The binder covered a surface made of a helical stretch (D15, I16, E18, V19, M22, A23, E25 and L26) and neighbouring loop residues (P110, F111, P113 and L114) on the target, a response regulatory domain-containing protein from Alphaproteobacteria. The patch was hydrophobic apart from its three acidic side chains.

Target sequence: MTGPLSLLHVDDEDDIREVVSMALELDSAVTLSSAHSGEAALDLLRGGLRPDVILLDVMMPRLDGPGTLDQLRRLDGLETTPVIFMTARTQGEEVAHYLSLGSIGVITKPFDPLTLAGQVRDLLRGSRQ

Starting design, a 63-residue minibinder: SEAEREAHRAFLVSLRYFYILITYTEESGQLKIADRFKRLRERQIELYKEKVVRIREEEAANQ

Co-folded model of the target and the binder:
């Protein structure tokens, strides 16, 4: 648990957004913004939101996580913003695929709510090397 | 129905998360946070009940 972190979490499931909000409350240095869809996330980003990291669900209706990543990379100032995918699928080929799309890592569901903020911070630390 | 079963499964997953978070915050002495999490759990239970009613009404309307 270290310095301030602005995090955008994108997930179409209301229950998961609530749980992530609760889990991140345990880390008082995290500022959380949430979006209920890829489209809503892009609206926030076009409106000027520039998080330190984006936690992005893979499976969402209409615009999925990979599609959201592709579009957000076209926005000024977001070309290298760290993105972490969240997915229920953990097989090594799928993880390698998400890394090949330019994410810095994958967090599997179900996740550990007590260590979620730490996992995000560890991935950020590893990616800065 | 399949829609009801999916809603129920997702709800049970969320209850497990609430259990973990409430237990940890109680045991670590973060009682105000634990109380907030308990209230959020009760709200999620009510939202789940409303979701089930909507699913049943939609399925009845499509008969």
């Amino acid at each position: 648990m270290t310095g301030p972190l602005s995090l955008l979490h994108v997930d179409d499931e209301d229950d998961i957004r609530e749980v992530v909000s609760m889990a991140l409350e345990l880390d008082s240095a995290v500022t959380l913004s949430s979006a209920h869809s890829g489209e809503a996330a892009l609206d926030l980003l076009r409106g000027g939101l520039r998080p330190d990291v984006i936690l992005l669900d893979v499976m969402m209706p209409r615009l999925d996580g990979p599609g959201t990543l592709d579009q957000l990379r076209r926005l000024d100032g977001l070309e290298t913003t760290p993105v972490i995918f969240m997915t229920a699928r953990t097989q090594g080929e799928e993880v390698a695929h998400y890394l090949s799309l330019g994410s810095i890592g994958v967090i599997t569901k179900p996740f550990d709510p007590l260590t979620l903020a730490g996992q995000v911070r560890d991935l950020l630390r590893g990616s800065r090397q | 129905s399949e829609a009801e079963r999916e809603a129920h499964r997702a709800f049970l997953v969320s209850l497990r998360y609430f259990y973990i978070l409430i237990t940890y915050t109680e045991e670590s002495g973060q009682l105000k946070i634990a109380d907030r999490f308990k209230r959020l759990r009760e709200r999620q239970i009510e939202l789940y009940k409303e979701k089930v009613v909507r699913i049943r009404e939609e399925e009845a309307a499509n008969q």

The binder's first helix lay on the hydrophobic residues, while its second reached toward the acidic ones. All structures and outcomes here were computed, and none was measured in an assay. Each trial made one change to the working design, the best variant up to that point.

## Trial 1: S14->L

S14, in the binder's first helix, only grazed target D15. With S14->L, predicted binding improved greatly, and the change was carried forward. The leucine packed against D15, probably because its longer side chain covered surface that serine could hardly reach.

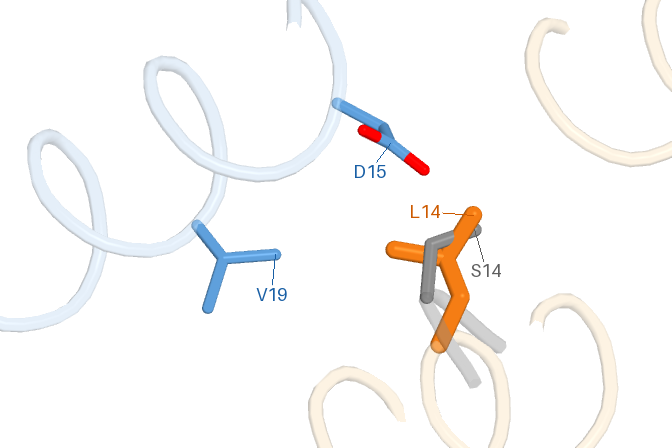
S14->L near target D15 and V19, with the old side chain in gray, the new one in orange and target residues in blue. These views use one predicted model apiece and draw its polar contacts as dashes; a bond that most other predictions lack is treated as absent in the text.

## Trial 2: Q30->K

Q30, in a binder loop, made only marginal contact with target L26. The binder bearing Q30->K was predicted to stick about as well as the working design, which was retained. Lysine also just brushed L26, suggesting that its charge had no partner there.

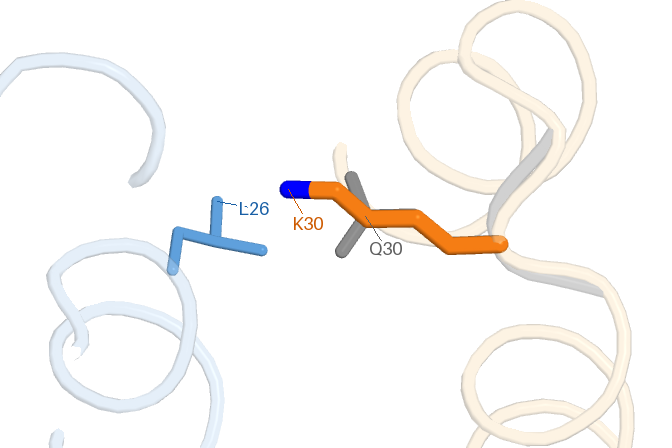
Q30->K beside target L26.

## Trial 3: F18->Y

The binder's F18, in the first helix, rested against target M22. F18->Y was expected to leave the complex essentially unchanged and was not kept. Tyrosine preserved the M22 contact and added a hydrogen bond to target E18, which may only have repaid the cost of drawing both polar groups away from water.

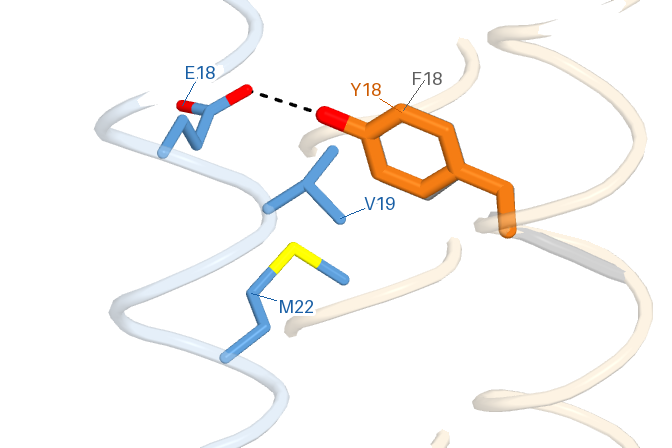
F18->Y with target E18, V19 and M22.

## Trial 4: E2->P

E2, at the start of the binder's first helix, had no lasting contact with the target. Under E2->P, computed affinity hardly moved, so glutamate stayed. Proline made no steady contact either, and was probably tolerated because a helix's first turn does not need the backbone NH that proline lacks.

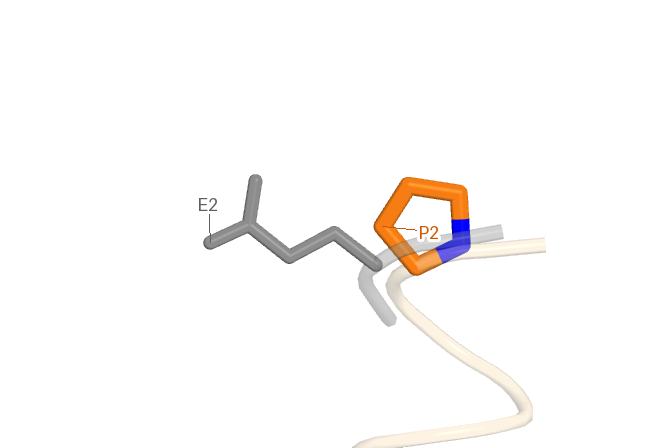
E2->P, with no target residue near enough to be drawn.

## Trial 5: L40->K

L40, in the binder's second helix, lay against target E18 and M22. In silico, L40->K raised affinity for the target, and it joined the working design. Lysine kept both contacts and formed a salt bridge with E18, while binder F37 gained contact with target E25. Removing a hydrophobic side chain from beside an acid may have mattered as much as the new charge pair.

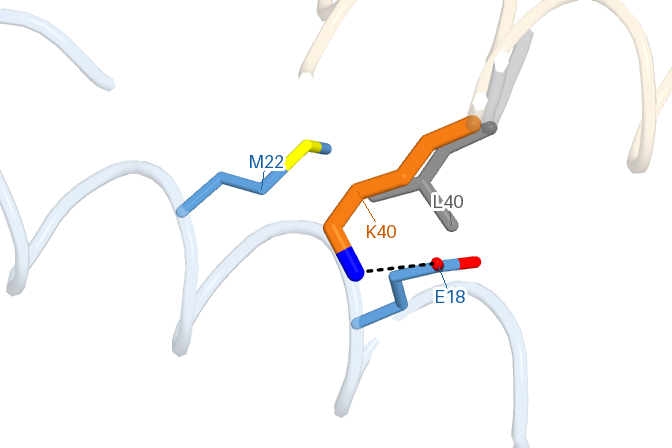
L40->K next to target E18 and M22.

## Trial 6: Q44->H

Farther along the binder's second helix, Q44 hydrogen-bonded to target E18. With Q44->H, modelled binding held steady, and the change was set aside. Histidine leaned on E18 and hydrogen-bonded to target D15 instead, apparently trading one polar contact for another of similar worth.

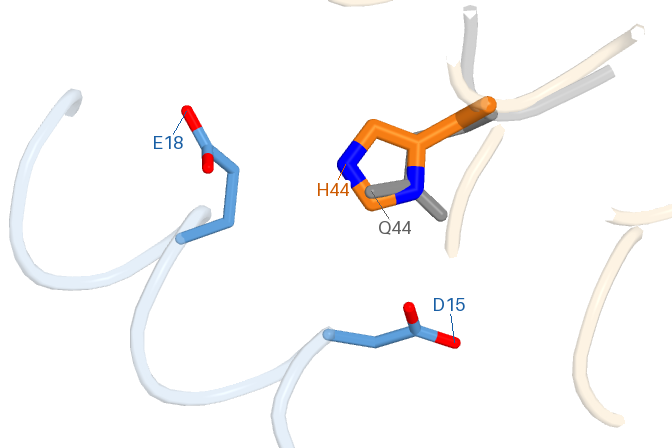
Q44->H with target D15 and E18.

## Trial 7: I33->R

I33, in the binder's second helix, scarcely reached target E25. The binder bearing I33->R was predicted to hold the target better than the working design, and took its place. Arginine packed against E25 and formed a salt bridge with it. A long, positive side chain likely suited this acidic spot better than a short hydrophobic one.

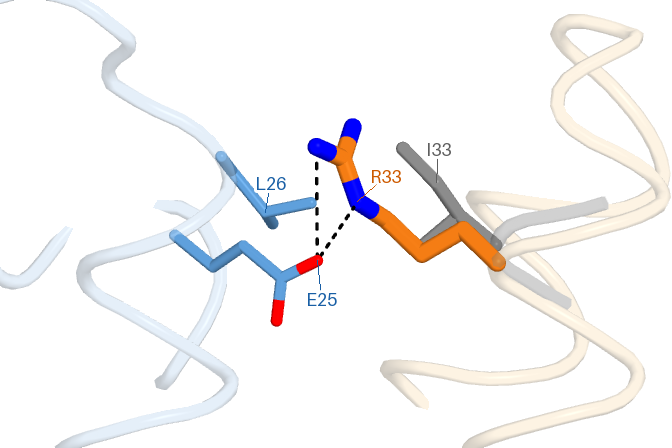
I33->R near target E25 and L26.

## Trial 8: K40->G

The binder's K40 touched target M22 and E18, forming a salt bridge with the latter. K40->G was expected to leave the complex about as strong as before, and lysine remained. Glycine retained only a faint contact with E18, so the salt bridge appeared dispensable in this design. Perhaps the earlier gain came from losing leucine, or the newly added binder R33 compensated; the contacts did not settle it.

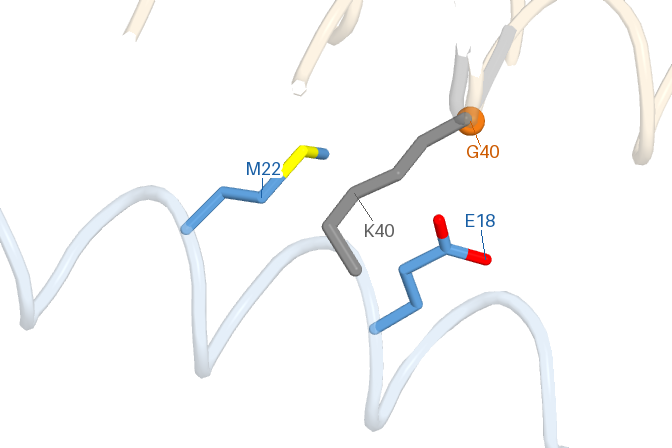
K40->G beside target E18 and M22.

## Trial 9: Q44->R

Binder Q44 still offered its hydrogen bond to target E18. Under Q44->R, predicted affinity stayed about level, and glutamine was retained. Arginine lay against E18 and formed salt bridges with both it and target D15. Exposed charge pairs often yield little because water competes for them, which could explain why glutamine, histidine and arginine fared alike.

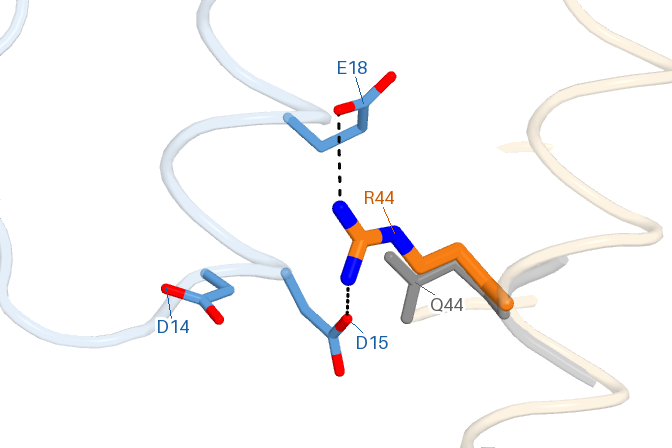
Q44->R with target D14, D15 and E18.

## Trial 10: Y17->F

Y17, in the binder's first helix, nestled against target V19, P110, F111 and P113 and hydrogen-bonded to the F111 backbone. In silico, Y17->F lowered affinity sharply, and it was rejected. Phenylalanine touched the same residues but lacked the hydrogen bond. One possible reading was that a large ring fitted poorly beside that backbone unless it carried a polar tip, which need not apply to other shapes.

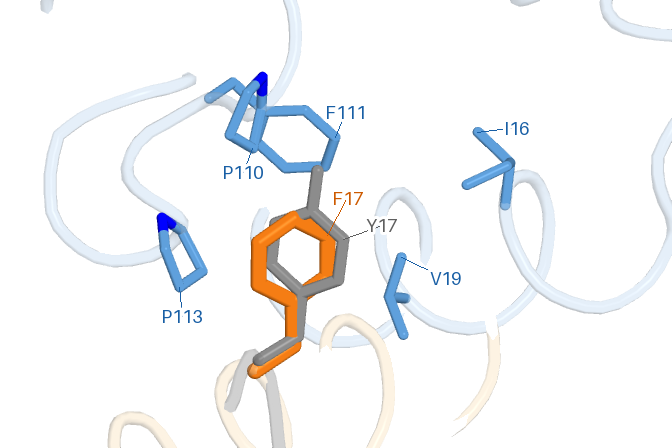
Y17->F among target I16, V19, P110, F111 and P113.

## Trial 11: R36->P

R36, in the binder's second helix, formed a salt bridge with target E25. With R36->P, predicted binding weakened greatly, so arginine stayed. The variant could not be placed reliably on the target. Proline probably disrupted the helix as well as removing the charge, and the two effects could not be separated.

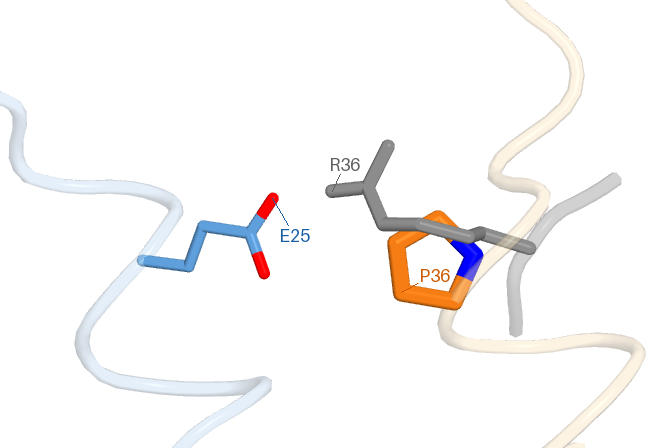
R36->P near target E25, with the variant laid onto the earlier design's pose.

## Trial 12: L21->P

L21, in the binder's first helix, sat against target M22 and P113. The binder bearing L21->P was predicted to stick far worse than the working design and was dropped. No dependable bound arrangement emerged. The likely causes were the loss of a central hydrophobic contact and distortion of the helix that carried several others.

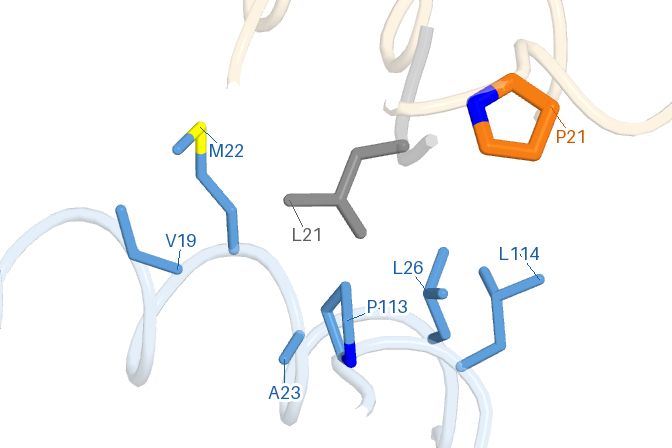
L21->P overlaid on the earlier design's pose, with target V19, M22, A23, L26, P113 and L114.

## Trial 13: F37->N

From the binder's second helix, F37 covered target M22 and E25. F37->N was expected to weaken the complex severely and was not adopted. The binder's position became uncertain, so new contacts could not be assigned. Small, polar asparagine presumably could not replace a ring against methionine, and it is also less comfortable in helices.

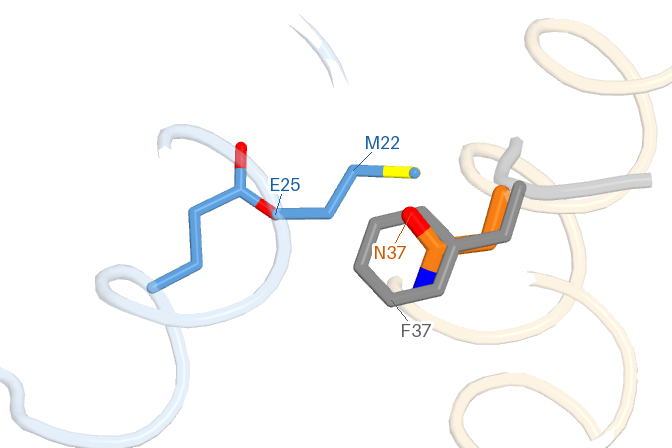
F37->N with target M22 and E25.

## Trial 14: F18->Y

F18->Y was tried again, now in a binder carrying K40 and R33, where F18 still rested on target M22. Under this change, computed affinity showed no real movement, and phenylalanine stayed. Tyrosine again kept M22 and hydrogen-bonded to target E18, suggesting that the hydroxyl added little in either setting.

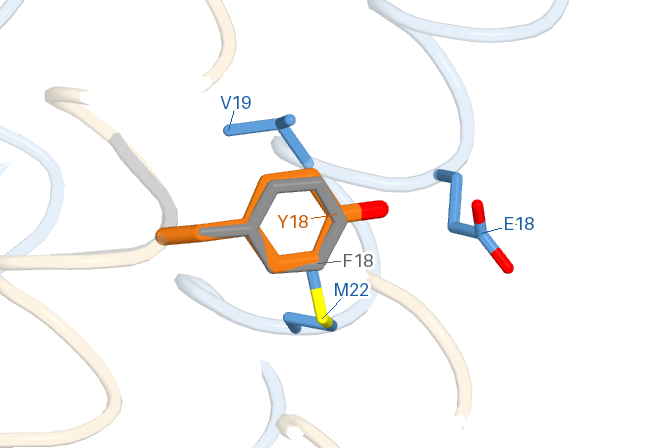
F18->Y near target E18, V19 and M22.

## Trial 15: Y17->I

Binder Y17 still contacted target V19, P110, F111 and P113, with its hydrogen bond to the F111 backbone. In silico, Y17->I left affinity about the same, and tyrosine was retained. Isoleucine lost P110 and the hydrogen bond but kept the other contacts. Meanwhile, binder V13 picked up target P110, and binder L14 and F18 both reached target V19. This repacking around a smaller side chain may have supplied the compensation that the phenylalanine variant lacked.

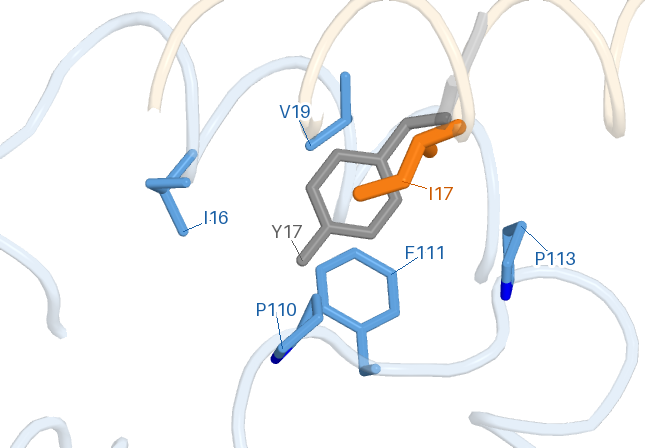
Y17->I among target I16, V19, P110, F111 and P113.

## Trial 16: T25->Y

T25, in the binder's first helix, lightly touched target L26. With T25->Y, modelled binding fell steeply, and the change was discarded. Tyrosine made fuller contact with L26, but binder R33 no longer packed against target E25. The bulky ring may have crowded that part of the interface.

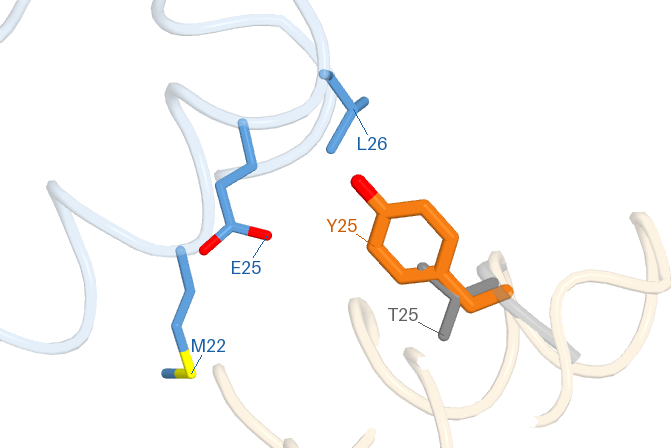
T25->Y beside target M22, E25 and L26.

## The final design

The best-ranked variant was S14->L + L40->K + I33->R. It was predicted to bind far better than the starting design, and its interface was modelled with confidence.

Final sequence: SEAEREAHRAFLVLLRYFYILITYTEESGQLKRADRFKRKRERQIELYKEKVVRIREEEAANQ

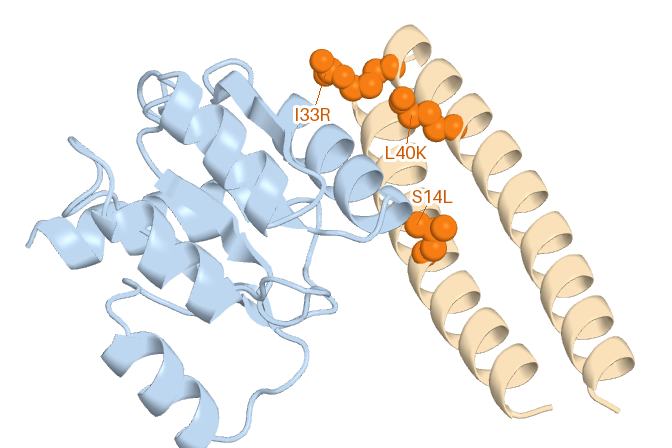
The whole final complex, with the target in pale blue, the binder in pale orange and side chains that differ from the start as orange spheres.

## What the target wanted from a binder

The predictions favored a hydrophobic face on the binder's first helix: L14 against target D15, F18 and L21 against target M22, and the untested I20 and Y24 over target L114 and its neighbours. Binder position 17 accepted either a hydrogen-bonding tyrosine or an isoleucine with repacking around it, and position 18 took phenylalanine or tyrosine.

On the second helix, they favored aromatic F37 over target M22, and long, positive R33 and R36 facing target E25. Binder K40, R43 and Q44 met target E18, although glycine served about as well at position 40, and extra polar contacts from positions 18 and 44 brought no predicted gain.

They disfavored proline within the contacting helices at binder positions 21 and 36, small polar asparagine at 37, phenylalanine at 17 and bulky tyrosine at 25.